# Antibody mutations at a polar site on a rhodanese domain

A surface rich in glutamate, lysine and asparagine poses a chemical problem: a binder must displace water from polar groups and compensate them for the loss. The target here, a rhodanese domain-containing protein from Cylindrotheca closterium, presents such a surface across helices and loops, and the binder is an antibody Fv. All structures and binding outcomes are computed rather than measured.

Target: MPFASIEDIKTSLENPNTVILDVRTTPEIRMSGKIEVEGHKWYQCACGPFSRDLRLNTDAWDKNAGVIVHCRSGHRSSAAKKILEGRGFENVLDGGGYSKLKKSLGLSEK

Starting design: VH: EVQLQQSGAELVKPGASVKLSCTASGFPRTRNIYHWVKQRPEQGLEWIGRIFTRFDFTKYDPKFQGKATITADTSSNAAYLQLSSLTSEDTAVYFCARGSQSLEYWGQGTLVTVSS VL: DIVLTQSPASLAVSLGQRATISCRASESSPSYNHNYLHWYQQKPGQPPKLLIYRTSKLQSGIPTRFSGSGSRTDFTLTINPVEADDVATYYCQQVHNSIWAFGGGTKLEIK

Predicted complex (target, then binder):
């Protein structure tokens, strides 16, 4: 399953209801930082590459909104994408790994 | 009150270029997507392109590639449309508009007339 | 590229009657922006005005006699009852593969 193109990811962010989901562990996020985009909600829920569920309540989320999912290198985000699609989300974008996605969005530093 | 104010009408010669402006006031900070729409006399609406100023990310309808250049200046809350190599087919009203999924806000339009 | 086909191109309706305008997309979009379709009203000398967004949602300030429906490739704008103020051209609009497209327009007149 290929990662979403940066063009598709930026297009998704035109919708203010699009959310960013980081599926890395808390220690990984503490070490690297997080990808936050002004005006968009950010969520964290650790998962593995073979996870069958996310311990994250998405019942209040708009099923028509975008979800940009990323991890460290792209394996966990693929699993998370499948889980969210099974919950009825139709606009789940696999953003792949943290470092590459952050660079592509131009969010390296302030 | 959200407003999009466009620059005034232009009378230009074939082969020239023109730059139209659209200035926004009273809008939420997170709605930084400006669109340009062409309407020839008594014709329908044609989407030219848009700029998402957050990422300086521009997209054009293929029919306007090379004809139109869309830019923005966030410090002045303005977007611009430059049209190059003008011909009589470029005679139209040009609207700016804002929105992320639909076009909620529209400017008053700028008439560009290309005449020899 | 998506093509939005509106029918009819023009429509004459008596005051108080129902007007129905169709918009058909040449393909359905499975990507982010969904197959949501939007409707605009344009009176002569004025910019377009958003009426209906996301297929069926009424824009603030628009009378409830305007309604929208449809899914996938087939969408309808209904005006019921038609009033004199509704004389205008109506456009549908959709986003597909990051390209925004308008229908060709439907001109509404009073009989």
């Amino acid at each position: 399953m290929p990662f979403a193109s940066i063009e598709d990811i930026k297009t998704s962010l035109e919708n203010p209801n699009t959310v960013i989901l980081d599926v890395r562990t808390t220690p990984e996020i503490r070490m690297s930082g997080k990808i936050e985009v002004e005006g968009h909600k950010w969520y964290q829920c650790a998962c593995g590459p073979f996870s069958r569920d996310l311990r994250l309540n998405t019942d209040a989320w708009d099923k028509n909104a975008g979800v940009i999912v990323h991890c460290r290198s792209g394996h966990r985000s693929s699993a998370a994408k499948k889980i969210l699609e099974g919950r009825g989300f139709e606009n789940v974008l696999d953003g792949g790994g943290y470092s590459k996605l952050k660079k592509s969005l131009g969010l390296s530093e302030k | 009150e959200v407003q999009l104010q466009q620059s005034g009408a232009e009378l230009v010669k074939p082969g020239a270029s023109v730059k139209l402006s659209c200035t926004a006031s009273g809008f939420p900070r997170t709605r930084n997507i400006y669109h340009w729409v062409k309407q020839r006399p008594e014709q329908g609406l044609e989407w030219i392109g848009r700029i998402f100023t957050r990422f300086d990310f521009t997209k054009y309808d293929p029919k306007f590639q090379g004809k139109a250049t869309i830019t923005a200046d966030t410090s002045s809350n303005a977007a611009y449309l430059q049209l190059s190599s003008l011909t009589s087919e470029d005679t139209a009203v040009y609207f700016c508009a804002r929105g992320s999924q639909s076009l909620e806000y529209w400017g008053q339009g700028t008439l560009v007339t290309v005449s020899s | 590229d998506i093509v939005l086909t509106q029918s009819p191109a023009s429509l004459a309706v008596s005051l108080g009657q129902r007007a129905t305008i169709s918009c058909r997309a040449s393909e359905s979009s499975p990507s982010y922006n969904h197959n949501y379709l939007h409707w605009y009203q344009q009176k002569p000398g004025q910019p377009p005005k958003l009426l209906i967004y996301r297929t069926s949602k009424l824009q603030s300030g628009i009378p409830t006699r305007f309604s929208g429906s449809g899914s996938r490739t087939d969408f309808t704008l209904t005006i019921n009852p038609v009033e004199a103020d509704d004389v205008a051209t109506y456009y549908c609009q959709q986003v597909h593969n990051s390209i925004w497209a308008f229908g060709g327009g439907t001109k509404l007149e009073i009989k």

Numbering is sequential along each chain, and residues without a VH or VL label belong to the target. Each step is compared with the reference, the best design so far.

## VH Arg54Leu, VL His34Glu and VL Ser98Gly

Binding is examined with these three mutations together, and the predicted result is a large gain over the starting design. VH Arg54 packs against Glu38, whereas leucine only grazes Val37 and Glu38. VL position 34 gives up Asn64 and Glu90, and VL position 98 its hydrogen bond to Thr11.

Elsewhere, hydrogen bonds form from VH Thr30 to Glu38 and VL Ser31 to Asn91, and VL Tyr32 packs against Glu90. The interface may settle more favorably, though no single mutation can be credited. This variant becomes the reference.

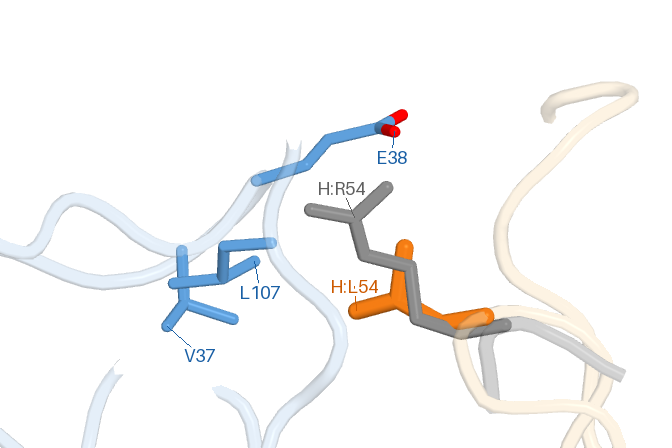
VH Arg54Leu near Val37, Glu38 and Leu107, with the old side chain gray, the new one orange and target residues blue. The close-ups each come from a single predicted structure, whose polar contacts are dashed; the description keeps to bonds found in a majority of the models.

## VH Phe52His

VH Phe52His is likely to be strongly detrimental to binding. The phenyl ring lies against Leu13 and Glu14, while histidine yields no reliable bound structure. A smaller, polar ring probably covers this partly hydrophobic patch poorly.

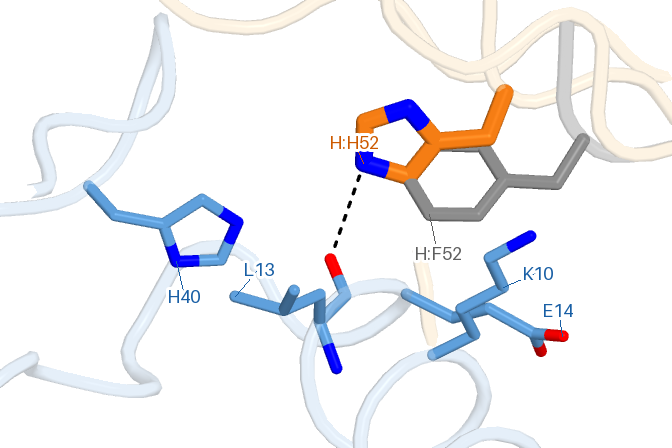
VH Phe52His near Lys10, Leu13, Glu14 and His40.

## VH Arg31Met, Arg50Asp and Phe55Asp

With these mutations, the complex is predicted to form far less readily, and its geometry is uncertain. In the reference, VH Arg31 hydrogen-bonds to His40 and the backbone of Leu13 and Glu38, VH Arg50 forms a salt bridge with Glu14, and VH Phe55 packs against Lys10, Leu13 and Leu105. Methionine lacks arginine's donors, and the aspartates would face an acid and a hydrophobic patch, so any could be responsible.

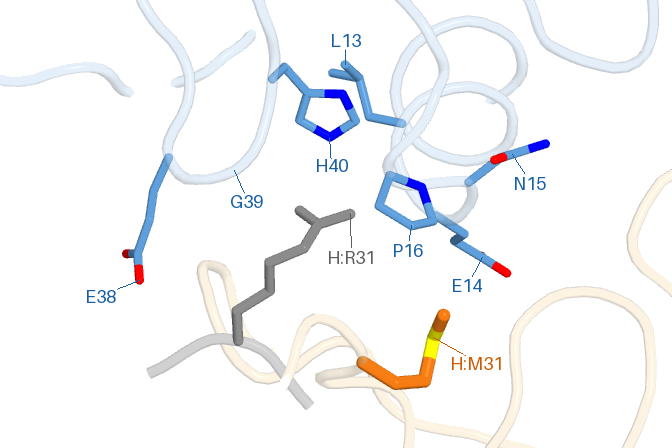
VH Arg31Met, laid onto the reference pose, near Leu13, Glu38 and His40.

## VH Leu54Gly and VL Asn33Ser

Following this pair, the complex shows severely impaired predicted binding and no dependable pose. VH Leu54 only brushes the target and VL Asn33 rests on Asn64. Such modest contacts do not explain the loss, although glycine might loosen its loop.

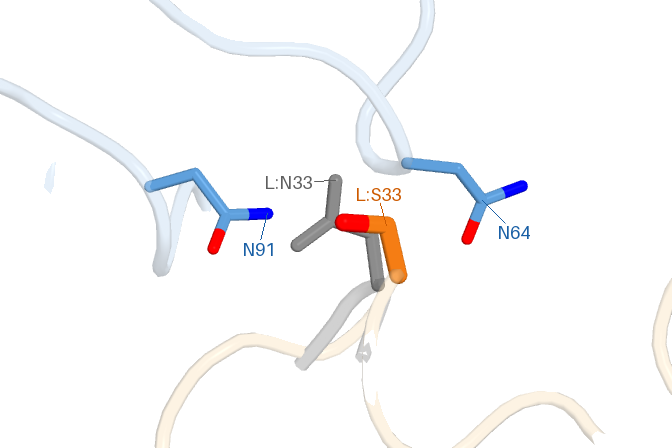
VL Asn33Ser, laid onto the reference pose, near Asn64 and Asn91.

## VH Phe57Gln and VL Asn33Tyr

These mutations leave a much weaker predicted binder. VH Phe57 covers Glu7 and Lys10, but glutamine retains only Lys10. At VL position 33, packing on Asn64 gives way to glancing contact with Asn15 and Asn64. VH Arg31 also loses its bond to the Glu38 backbone and VL Tyr32 leaves Glu90, suggesting a wider disturbance.

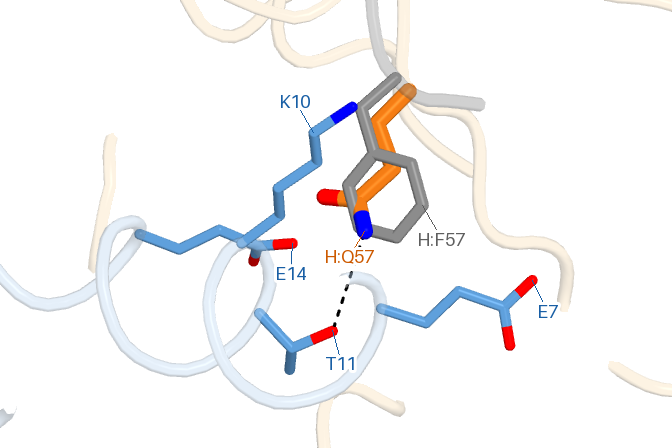
VH Phe57Gln near Glu7, Lys10, Thr11 and Glu14.

## VH Thr30Tyr, Ile33Asn and Ser100His

For this triple variant, the computed result is a large loss in binding, with no trustworthy structure. VH Thr30 bonds to Glu38 in the reference, while VH Ile33 and Ser100 pack against Glu14. Larger rings may crowd these sites, and asparagine removes nonpolar surface.

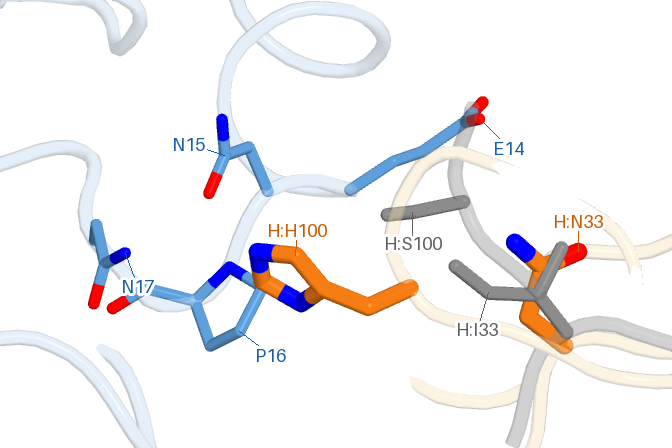
VH Ser100His and Ile33Asn, laid onto the reference pose, near Glu14, Asn15 and Pro16.

## VL Tyr32Asn

VL Tyr32Asn is likely to be about neutral for binding. Asparagine keeps the packing against Glu90 and adds hydrogen bonds to it, including through the backbone. These may merely replace bonds to water. The reference is unchanged.

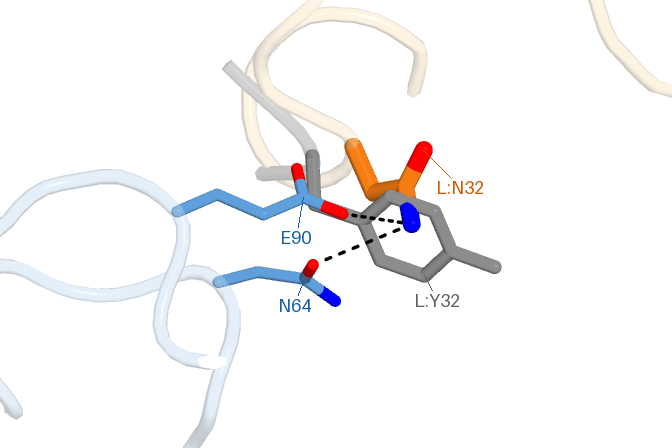
VL Tyr32Asn near Asn64 and Glu90, with the old binder laid onto the new pose.

## VH Arg31Tyr and VL Tyr32Phe

With these two aromatic substitutions, the complex is expected to form much less readily and cannot be placed reliably. VL Tyr32 packs against Glu90 but has already tolerated a larger change. Suspicion therefore falls on VH position 31, where one hydroxyl could hardly reproduce arginine's bonds to Leu13, Glu38 and His40.

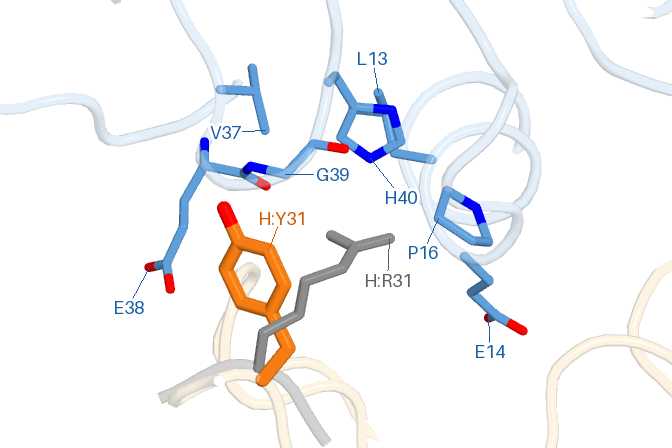
VH Arg31Tyr, laid onto the reference pose, near Leu13, Glu38 and His40.

## VH Gln101Leu and VL Ser31Gly

Following these mutations, the complex shows improved predicted binding. VH Gln101 has no persistent contact, whereas leucine packs against Asn15. Glycine gives up the VL Ser31 bond to Asn91, while VL Tyr32 and VL Arg54 lose packing on Glu90 and Asn64, respectively. The new nonpolar contact may outweigh these losses, though neither mutation is tested alone. Both enter the reference.

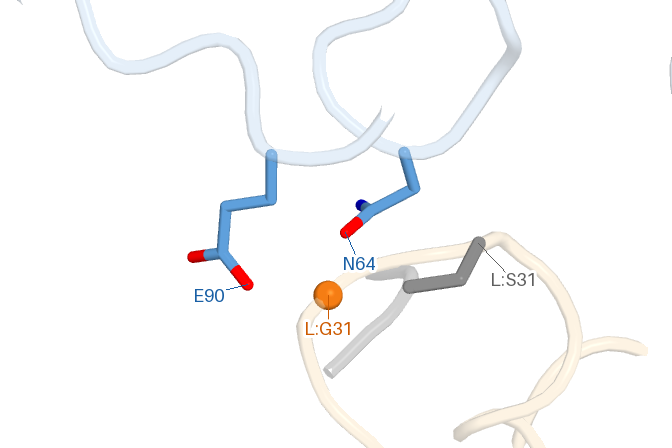
VL Ser31Gly near Asn64 and Glu90, with the old binder laid onto the new pose.

## VH Arg31Lys, VH Phe52Leu and VL Arg54Tyr

This combination leaves a far weaker predicted binder with no well-defined pose. Lysine keeps the charge of VH Arg31 but lacks its branched donor group. Leucine offers Leu13 and Glu14 no flat ring, and tyrosine cannot preserve the VL Arg54 salt bridge to Asp62. Their contributions cannot be separated.

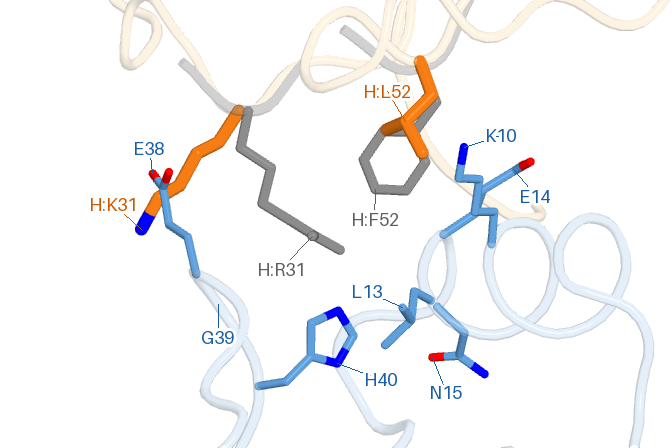
VH Arg31Lys and Phe52Leu, laid onto the reference pose, near Leu13, Glu14, Glu38 and His40.

## VH Ile33Leu, VH Phe57Leu and VL Gly31Ile

Binding of this variant is computed to fall far below the reference. VH position 33 still packs against Glu14, and VL position 31 remains out of steady contact. VH Phe57, however, spans Glu7, Lys10 and Thr11, whereas leucine merely skims Lys10 and Glu14, suggesting that hydrophobicity alone is insufficient. VL Tyr32 regains Glu90, but VH Arg50 loses packing on Glu14 and VH Leu101 on Asn15.

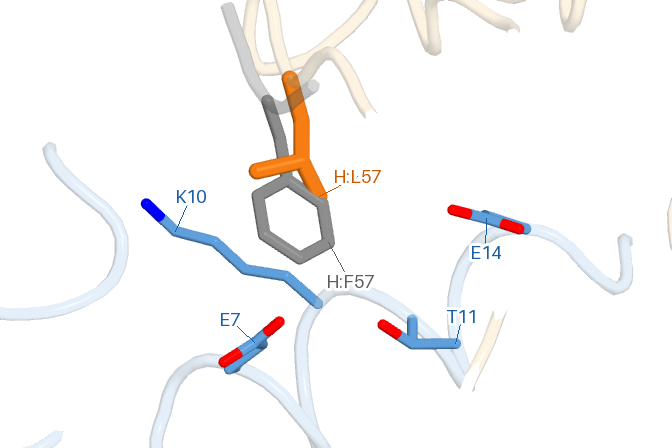
VH Phe57Leu near Glu7, Lys10, Thr11 and Glu14.

## VH Phe57His and VL Tyr36Asp

This pair is likely to be detrimental to binding. Histidine bonds to Glu7 and packs against Lys10, but loses Thr11. VL Tyr36 both packs against and bonds to Asn64, which the shorter aspartate scarcely reaches. The new hydrogen bond apparently fails to repay the lost coverage.

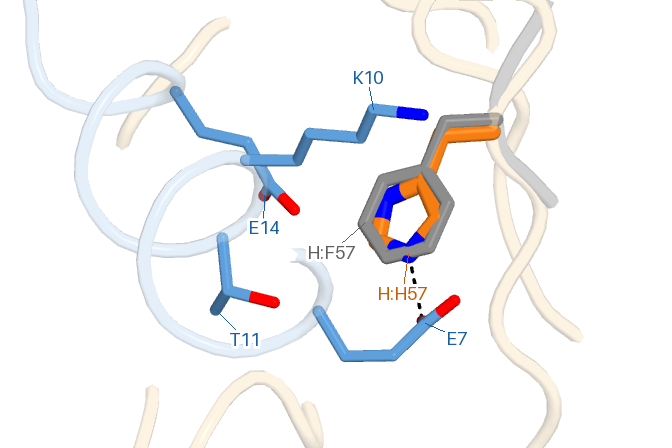
VH Phe57His near Glu7, Lys10, Thr11 and Glu14.

## VH Phe55Val, VL Pro30Ile and VL Tyr36Ser

With these mutations, the modelled complex forms far less readily. Valine keeps Lys10 and adds a backbone hydrogen bond there, but abandons Leu13 and Leu105. Serine loses Asn64, and VL position 30 has no steady contact before or after. Shortening the two aromatic side chains is the plausible cause.

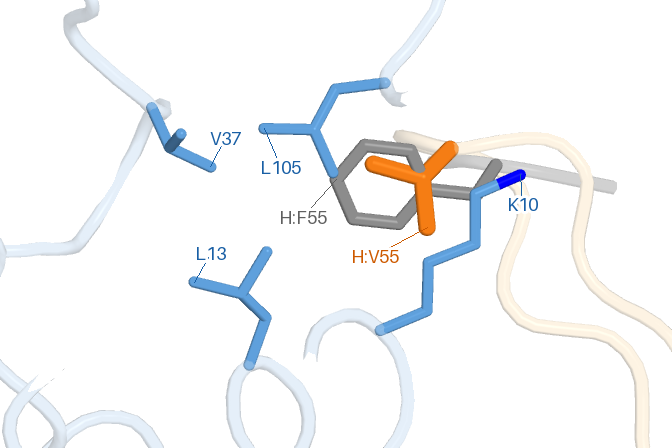
VH Phe55Val near Lys10, Leu13, Val37 and Leu105.

## VH Arg50His

Following VH Arg50His, the complex shows improved predicted binding. A hydrogen bond replaces the salt bridge to Glu14, and packing there persists. VH Leu54 now packs against Glu38, VH Phe55 reaches Val37 and VH Lys59 bonds to Thr11, although VL Tyr36 loses packing on Asn64. The compact ring may let its loop sit closer. This mutation is carried forward.

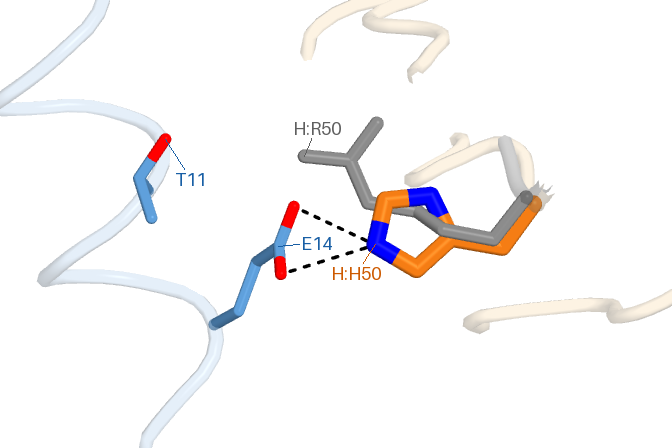
VH Arg50His near Thr11 and Glu14.

## VH Arg31Trp and Phe52Lys

These mutations leave a much weaker predicted binder, without a credible bound structure. Tryptophan is unlikely to reproduce the VH Arg31 network around Glu38 and His40, and lysine would bring charge to where VH Phe52 covers Leu13.

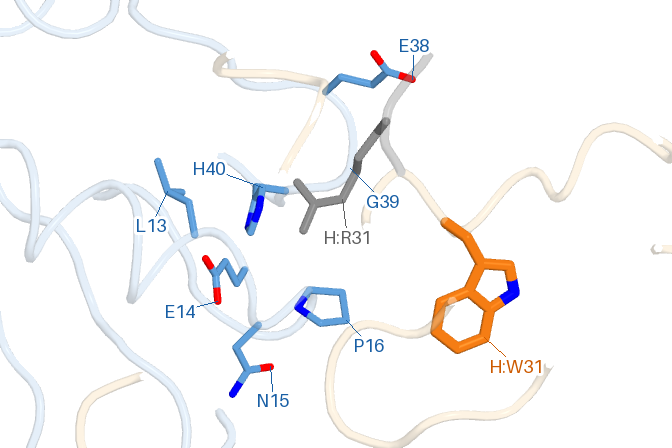
VH Arg31Trp, laid onto the reference pose, near Leu13, Glu38 and His40.

## What the predictions favor

The best design carries VH Arg50His, Arg54Leu and Gln101Leu with VL Ser31Gly, His34Glu and Ser98Gly. Its interface is modelled with confidence, and its predicted binding far exceeds that of the starting design.

Final design: VH: EVQLQQSGAELVKPGASVKLSCTASGFPRTRNIYHWVKQRPEQGLEWIGHIFTLFDFTKYDPKFQGKATITADTSSNAAYLQLSSLTSEDTAVYFCARGSLSLEYWGQGTLVTVSS VL: DIVLTQSPASLAVSLGQRATISCRASESSPGYNENYLHWYQQKPGQPPKLLIYRTSKLQSGIPTRFSGSGSRTDFTLTINPVEADDVATYYCQQVHNGIWAFGGGTKLEIK

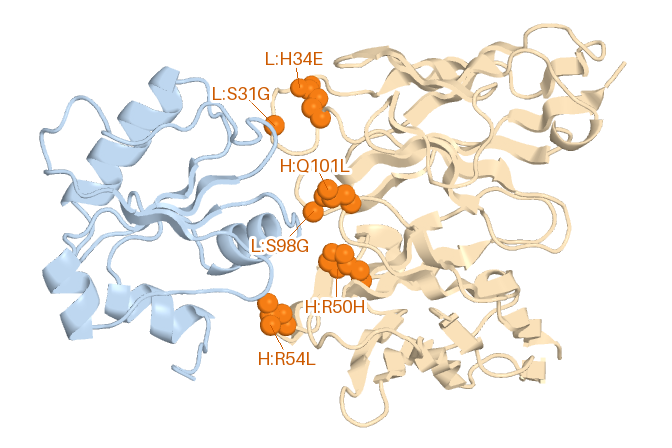
The final complex, with the target pale blue, the binder pale orange and side chains that differ from the start as orange spheres.

The predictions favor phenylalanines at VH 52, 55 and 57, covering the helix from Glu7 to Glu14 together with Val37 and Leu105. They also favor arginine at VH 31, bonding to His40 and nearby backbone. Smaller or polar replacements for those rings, and any tested replacement for that arginine, are best avoided, although only VH Phe52 is changed in isolation.

Beside Glu14, histidine at VH 50 is preferred to arginine, with VH Ile33 packing alongside. The favored design also places VH Thr30 and Leu54 at Glu38, VH Leu101 at Asn15 and VL Arg54 at Asp62, while VL 32 accepts tyrosine or asparagine. Overall, the target appears to reward close packing and a few well-placed donors, and trading that coverage for extra hydrogen bonds is not favored.